Binder design against a DUF6870 domain-containing protein

The target was a DUF6870 domain-containing protein from Eubacteriales.

Target sequence: MKMTNENHIRIDGETLAAELGYDNLLEMRMELSRMSNMRPGELKPEDLTELTEIEVDETLTEEQQVLSLLRQTRNPYYYRYEGMIVTISDNGRKQLEHFLSECLFGE

Starting minibinder: MSPAERRRERRNRRVAAKFRRIARRVFGPEIVRVKARGNLIILPVNEDDPSEFLRRFFQLKKELREA

Here is the predicted structure of the unmutated complex.
């Protein structure tokens, strides 16, 4: 029986989880879900990544760009922009969670 | 209301207006309104294609940096 990991696991999520300080992929997944569900009142602008300081490498694949985003941000669902808190609508956060699930968790 | 609070509100409105203008250019007619209450901006995204959403979101970041 042959399995092609490139089709289902294109990014080493366990290595990324360890790089970001999580014990494993499951812990990373649970924390990302928690951050996605935070309310704006629970956030301090000084704890968020400045949106314009995020670097985008257009030569990367979409999966690699998302990984780069995760490495550059503490919370990929909320950002700071000139002193204000920026978030994505519920639909936008759902799309990002879907993409992360496919890239990192094989879903 | 204090003068400092009025200055903060005016600054926040200017920041939100700039954000909205650029977001409308990147996302097109999907962007109906950017909410500028207090210190919160909500990007109203209704794109159902994850890849297209990511492309536009990263383009938004790039254009905000250049603005």
């Amino acid at each position: 029986m042959k399995m092609t990991n490139e089709n289902h696991i294109r990014i080493d999520g366990e290595t990324l989880a360890a790089e970001l300080g999580y014990d494993n992929l499951l812990e990373m997944r649970m924390e990302l879900s928690r951050m996605s569900n935070m309310r704006p009142g629970e956030l301090k602008p000084e704890d968020l990544t400045e949106l314009t300081e995020i670097e985008v490498d257009e030569t990367l694949t979409e999966e690699q760009q998302v990984l780069s985003l995760l490495r550059q941000t503490r919370n990929p669902y909320y950002y700071r922009y000139e002193g204000m808190i920026v978030t994505i609508s519920d639909n936008g956060r759902k799309q990002l969670e879907h993409f992360l699930s496919e890239c990192l968790f094989g879903e | 209301m204090s003068p400092a609070e009025r200055r903060r509100e005016r600054r926040n409105r200017r920041v939100a207006a700039k954000f909205r203008r650029i977001a409308r250019r990147v996302f097109g007619p999907e962007i109906v309104r950017v909410k500028a209450r207090g210190n919160l901006i909500i990007l109203p995204v209704n794109e159902d294609d994850p890849s297209e959403f990511l492309r536009r979101f990263f383009q938004l970041k790039k254009e905000l940096r250049e603005a």

Every structure and binding outcome here came from computation, and nothing was measured.

Step 1 changed V to I at position 15, in the binder's first helix, where valine had packed against the target's Y81, E82 and M84. The variant was predicted to associate about as readily as the starting design, which remained the incumbent. Isoleucine touched the same residues, so its extra carbon apparently fitted without adding much.

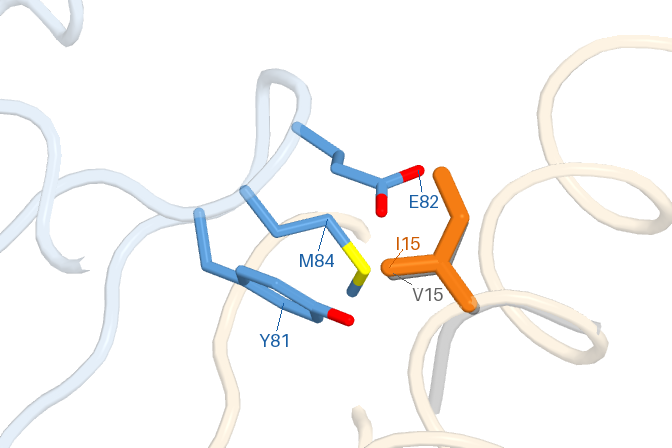
V to I at position 15 beside target Y81, E82 and M84, with the old side chain gray, the new one orange and target residues blue. Only one of the repeated predictions is pictured each time, with dashes for its possible hydrogen bonds; a bond that most other predictions lack is treated as absent in the text.

Step 2 changed D to E at position 48, a loop residue that had only grazed the target's N91 and Q95. Predicted affinity was essentially preserved, and the mutation was not kept. Glutamate merely brushed Q95, and lengthening an acid at the rim probably mattered little.

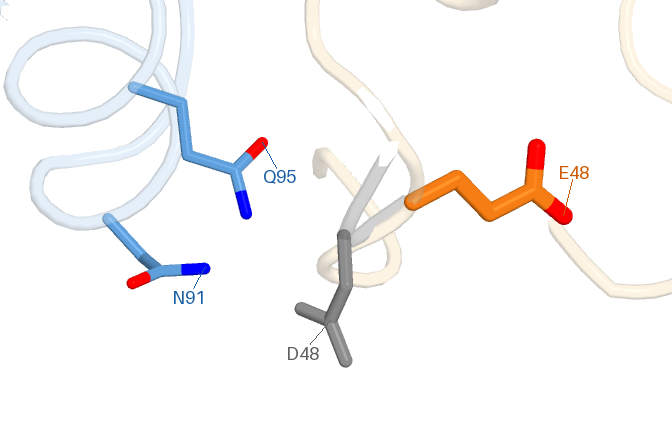
D to E at position 48, with target N91 and Q95.

Step 3 made two mutations in the first helix, R to M at position 11 and N to K at position 12. The arginine had hydrogen bonded to the backbone of target E82, and the asparagine had rested on target M84. The modelled variant engaged the target far less strongly than the incumbent and was dropped. Neither new side chain held a steady contact. Despite some added packing elsewhere, binder K18 lost its salt bridge to E82, and backbone bonds to target N91 disappeared. The helix had probably loosened, though the blame could not be divided.

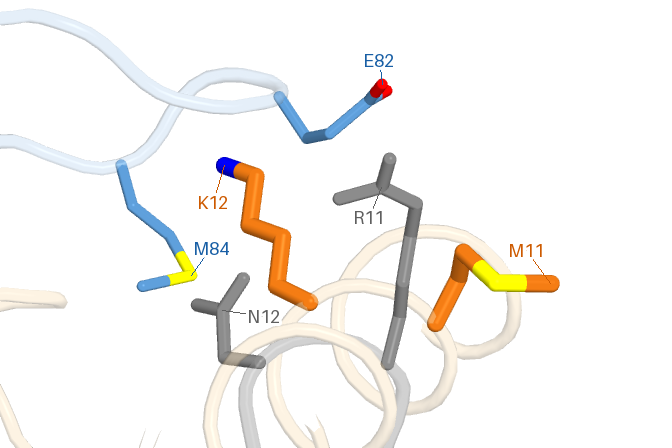
R to M at position 11 and N to K at position 12, with target E82 and M84.

Step 4 changed R to N at position 56 and K to R at position 61, both in the second helix. R56 had no lasting target contact, while K61 lay against the target's L51 and I54. The variant was predicted to associate more readily and became the incumbent. N56 made no steady contact either. R61 kept the packing and added a hydrogen bond to the I54 backbone and a salt bridge to target E55, although binder E47 lost a bond to target N91. Arginine's broad, multiply donating tip was a plausible cause, but it was not tested alone.

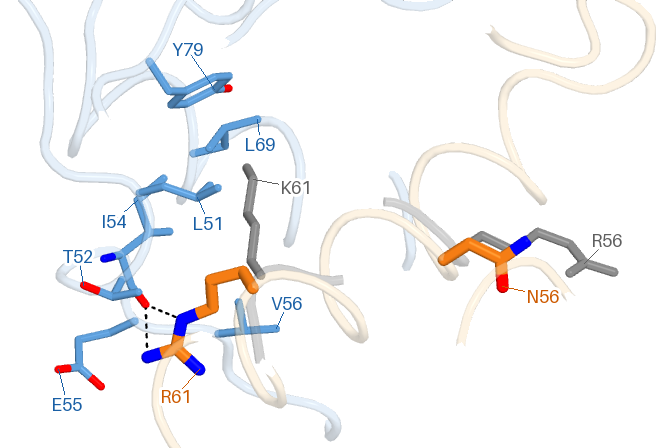
R to N at position 56 and K to R at position 61, with target residues including L51, I54 and E55.

Step 5 changed L to I at position 40, in the binder's second strand, and F to N at position 58, in its second helix. The leucine had packed on target P40 and I85, and the phenylalanine on target V56, Q65 and L69. Computed affinity slipped, and the pair was discarded. I40 reached only P40, while N58 kept V56 and hydrogen bonded to Q65 but left L69. Both gave up nonpolar contact, which the new bond apparently did not repay.

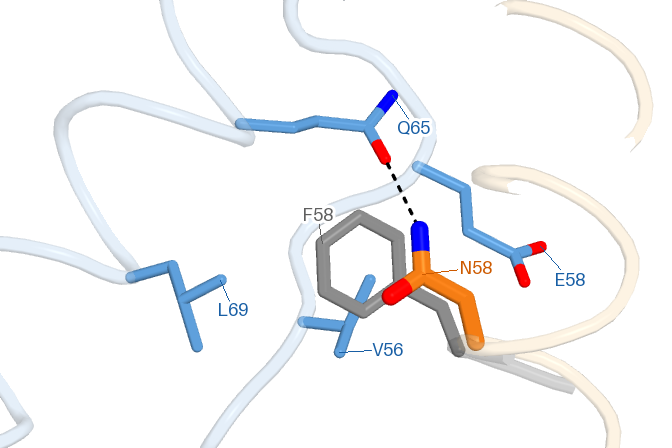
F to N at position 58, with target V56, Q65 and L69.

Step 6 changed N to M at position 12, which had touched target M84, and S to Y at position 51, in the second helix, which had hydrogen bonded to target E62. The variant was predicted to engage less strongly and was set aside. M12 packed on the target's G83 and M84, and Y51 on its E62 and F99. The added bulk may not have compensated for serine's lost bond, though either mutation could have been responsible.

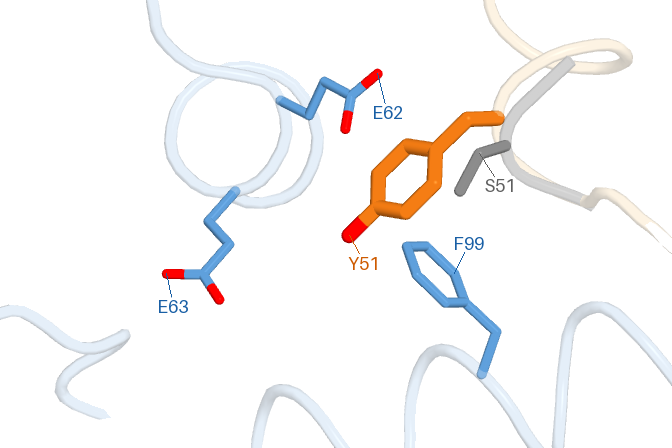
S to Y at position 51, with target E62, E63 and F99.

Step 7 changed I to V at position 42, a strand residue then in light contact with target T87, I88 and S89. The variant was expected to associate about as readily as the incumbent, which stayed. Valine skimmed the same residues, and as another beta-branched side chain it probably suited the strand equally well.

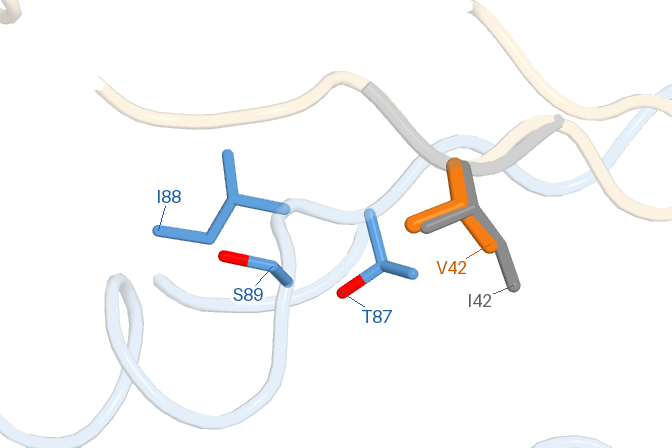
I to V at position 42, with target T87, I88 and S89.

Step 8 changed I to V at position 41 and D to N at position 48. I41 had packed on target M84 and V86 while pairing its backbone with target I85 and T87, and D48 had grazed target Q95. Predicted affinity fell steeply, and neither mutation was kept. V41 retained the backbone bonds but no longer reached V86, and N48 had no steady contact. Other contacts shifted, including loss of the salt bridge from binder K18 to target E82. Underfilling the space beside V86 was a plausible cause, but removing the loop's charge could also have contributed.

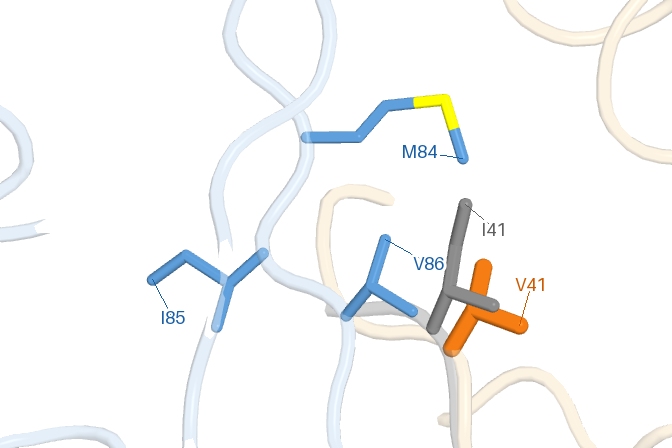
I to V at position 41, with target M84, I85 and V86.

Step 9 changed I to L at position 41, the strand residue over target M84 and V86, and R to K at position 61, where arginine had contacted target L51, I54 and E55. The modelled variant engaged far less strongly and was dropped. L41 kept isoleucine's contacts. K61 kept the packing and the bond to the I54 backbone and reached target V56, but formed no salt bridge with E55. That loss and leucine's different shape may both have mattered, though the contacts hardly explained so large a fall.

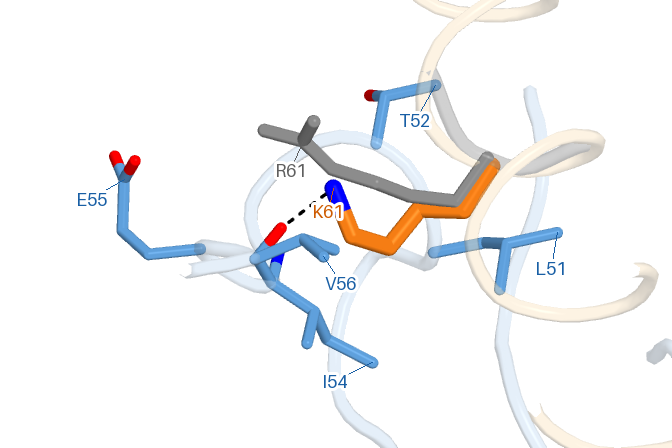
R to K at position 61, with target residues including L51, I54, E55 and V56.

Step 10 changed L to Q at position 54, in the second helix, where leucine had packed on target L96 and F99. The variant was predicted to associate far less readily, and leucine stayed. Glutamine instead lay against target E62 and bonded to its backbone, while binder P50 also lost contact with F99. A polar amide was probably a poor partner for this hydrophobic patch.

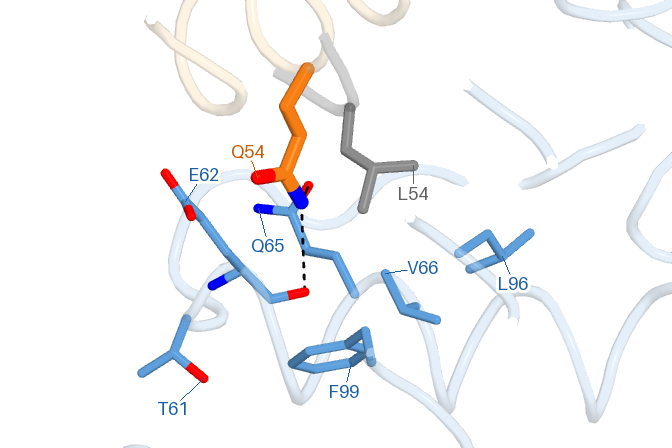
L to Q at position 54, with target residues including E62, L96 and F99.

Step 11 changed E to S at position 47, a loop residue that had packed on target Q95 and bonded to it through the backbone. Predicted affinity climbed, and this variant became the incumbent. Serine kept the bond without the packing, and binder K18 gained contact with target Y81. The contacts offered little explanation, though shedding a negative charge may have helped against an acid-rich target.

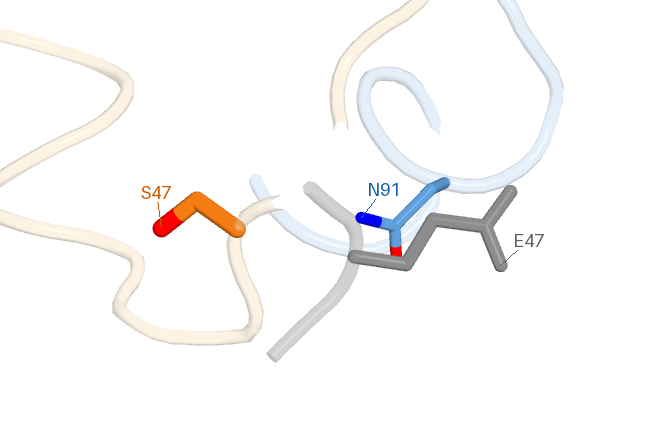
E to S at position 47, with the old binder laid onto the new pose and target N91 drawn.

Step 12 changed P to Q at position 44, in the second strand, where proline had scarcely reached target S89. The variant was computed to engage more strongly and took over as the incumbent. Glutamine packed on target D90, while binder V45 stopped packing on target G92. The longer reach probably helped, and removing proline's backbone constraint may have eased the strand.

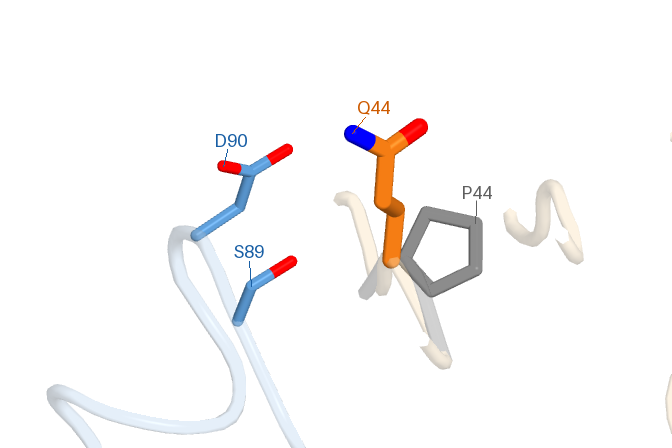
P to Q at position 44, with target S89 and D90.

Step 13 changed N to S at position 39, the loop residue before the strand, whose backbone had bonded to that of target I85. The variant was predicted to associate about as readily and was not adopted. Serine made the same bond, as expected of a contact that needed no particular side chain.

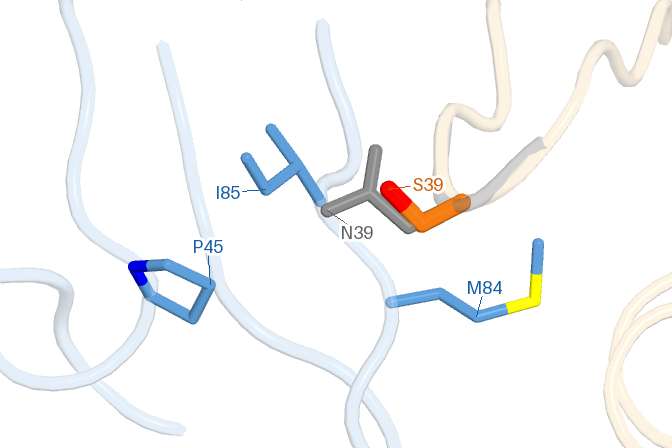
N to S at position 39, with target P45, M84 and I85.

Step 14 changed L to Y at position 43, a strand residue whose backbone had paired with target T87 and S89. Modelled affinity was roughly preserved, and leucine remained. Tyrosine kept the pairing and packed on target V86, T87 and I88, but binder V45 and N46 lost their bonds to target G92 and N91. The gains and losses may have cancelled.

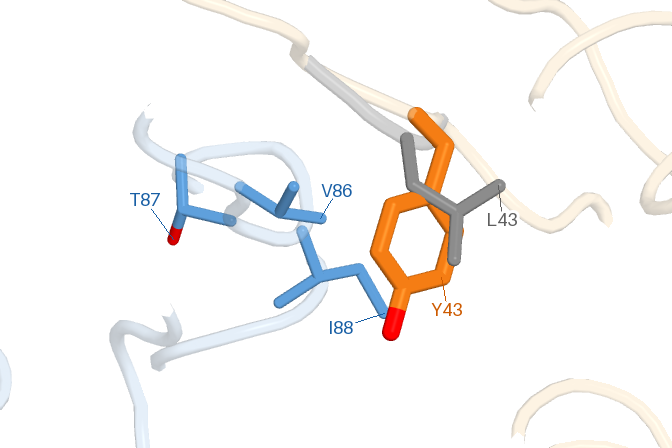
L to Y at position 43, with target V86, T87 and I88.

Step 15 changed V to I at position 15, against target Y81, E82 and M84, and G to E at position 38, a loop residue just within reach of M84. The variant was predicted to engage more strongly, and both mutations entered the incumbent. Each new residue had the same partners as the old, while binder P50 gained packing on target H98. I15 alone had been neutral in step 1, hinting at E38 or the combination, but the background had since changed and the contacts gave no clear reason.

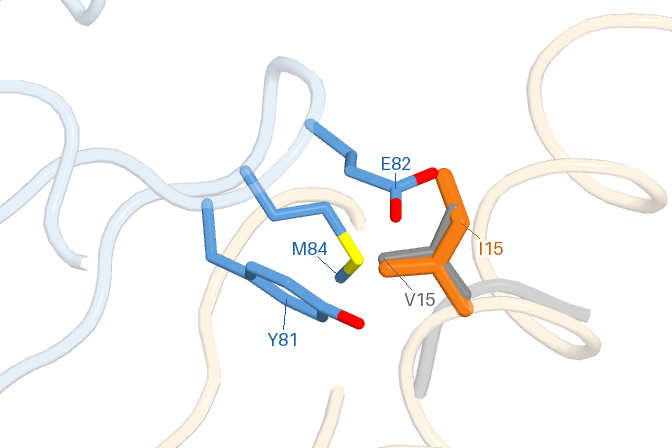
V to I at position 15, with target Y81, E82 and M84.

Step 16 repeated I to V at position 42, where isoleucine now packed on target T87. The variant was expected to associate about as readily as the incumbent, which was retained. Valine also packed on T87, again suggesting that the extra carbon was dispensable.

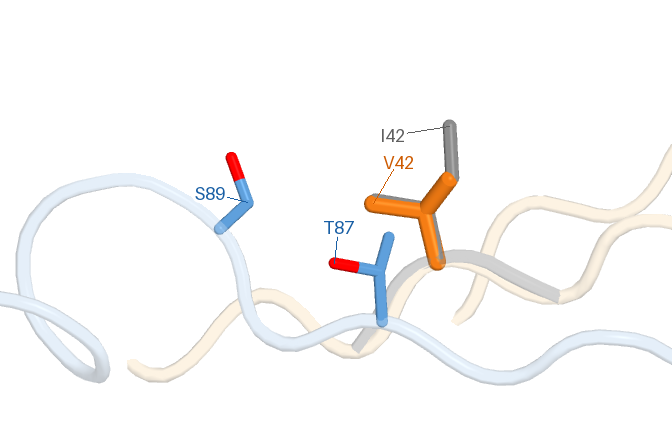
I to V at position 42, with target T87 and S89.

Step 17 changed V to A at position 45, a strand residue whose backbone had bonded to that of target G92. Predicted affinity slipped, and valine stayed. Alanine lost the bond and only brushed target S89, N91 and G92, although binder N39 gained contacts with target G83 and M84. Valine's bulk and preference for strands had probably held this end in place.

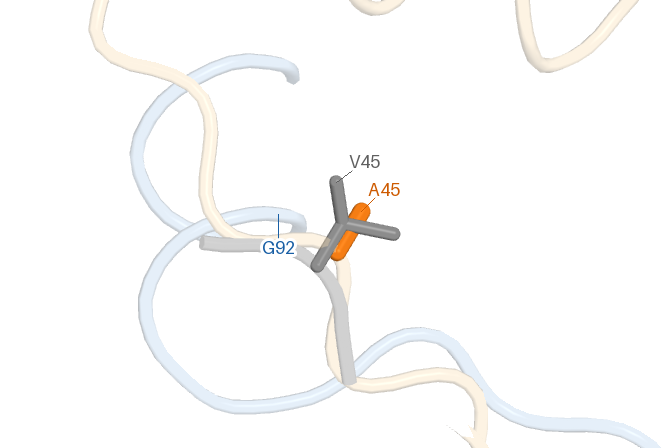
V to A at position 45, with target G92.

Step 18 changed L to E at position 54, where leucine now packed on target E62, V66 and F99. The modelled variant engaged far less strongly and was discarded. Glutamate left V66 and F99 for target Q65 and E62, placing like charges close together. Repulsion probably hurt, but neutral glutamine had also fared badly, pointing to lost hydrophobic packing as the shared cause.

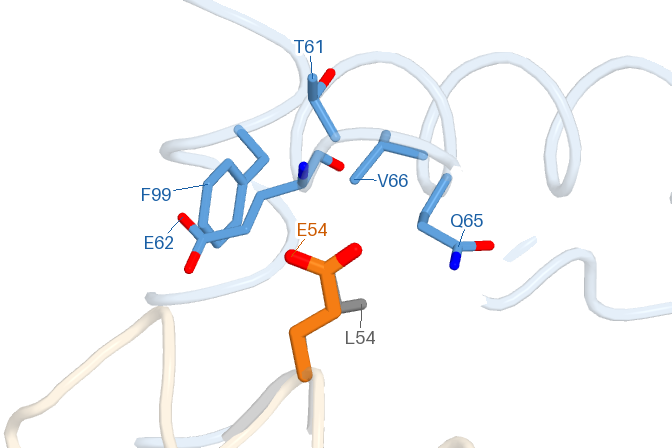
L to E at position 54, with target residues including E62, V66 and F99.

Step 19 changed L to K at position 40, where leucine had packed on target P40 and I85. The variant was predicted to associate less readily and was not kept. Lysine touched only P40, like isoleucine in step 5, suggesting that leucine's shape let it cover both nonpolar residues.

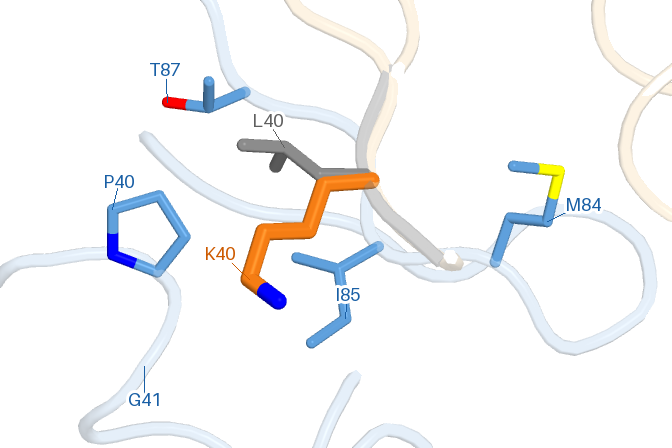
L to K at position 40, with target residues including P40 and I85.

The best design was the incumbent from step 15, predicted to bind far more strongly than the start, with a confidently modelled interface. It carried the new residues I15, E38, Q44, S47, N56 and R61.

Final sequence: MSPAERRRERRNRRIAAKFRRIARRVFGPEIVRVKARENLIILQVNSDDPSEFLRNFFQLRKELREA

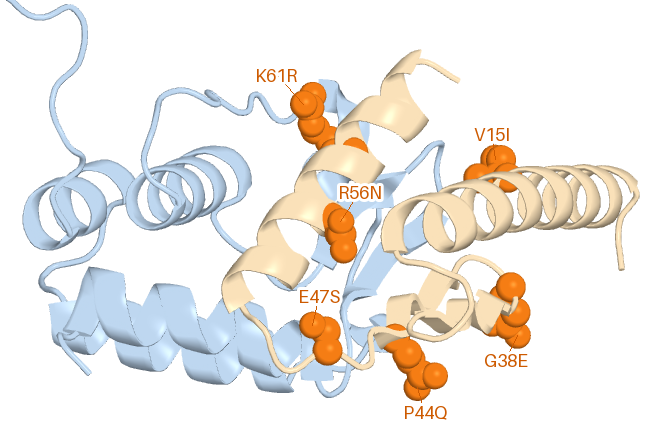
The whole final complex, with the target pale blue, the binder pale orange and side chains that differ from the start as orange spheres.

The predictions favored a binder strand paired with the target's I85 to S89, flanked by two helices. Along the strand they favored leucine at 40 against target P40 and I85, isoleucine at 41 over target M84 and V86, glutamine at 44 beside target D90, and valine at 45. Serine was preferred to glutamate at loop position 47. In the second helix, leucine at 54 against target V66 and F99 had the clearest support. Binder F53 and F57 covered target I88 but were never varied.

Paired mutations gave weaker support to binder S51 near target E62, F58 over target V56 and L69, R61 beside target I54, and R11 and N12 near target E82 and M84. Binder positions 15, 39, 42 and 43 tolerated the replacements tried. The predictions argued against a polar or acidic residue at 54, lysine at 40, alanine at 45, and in general trading hydrophobic packing for a new hydrogen bond.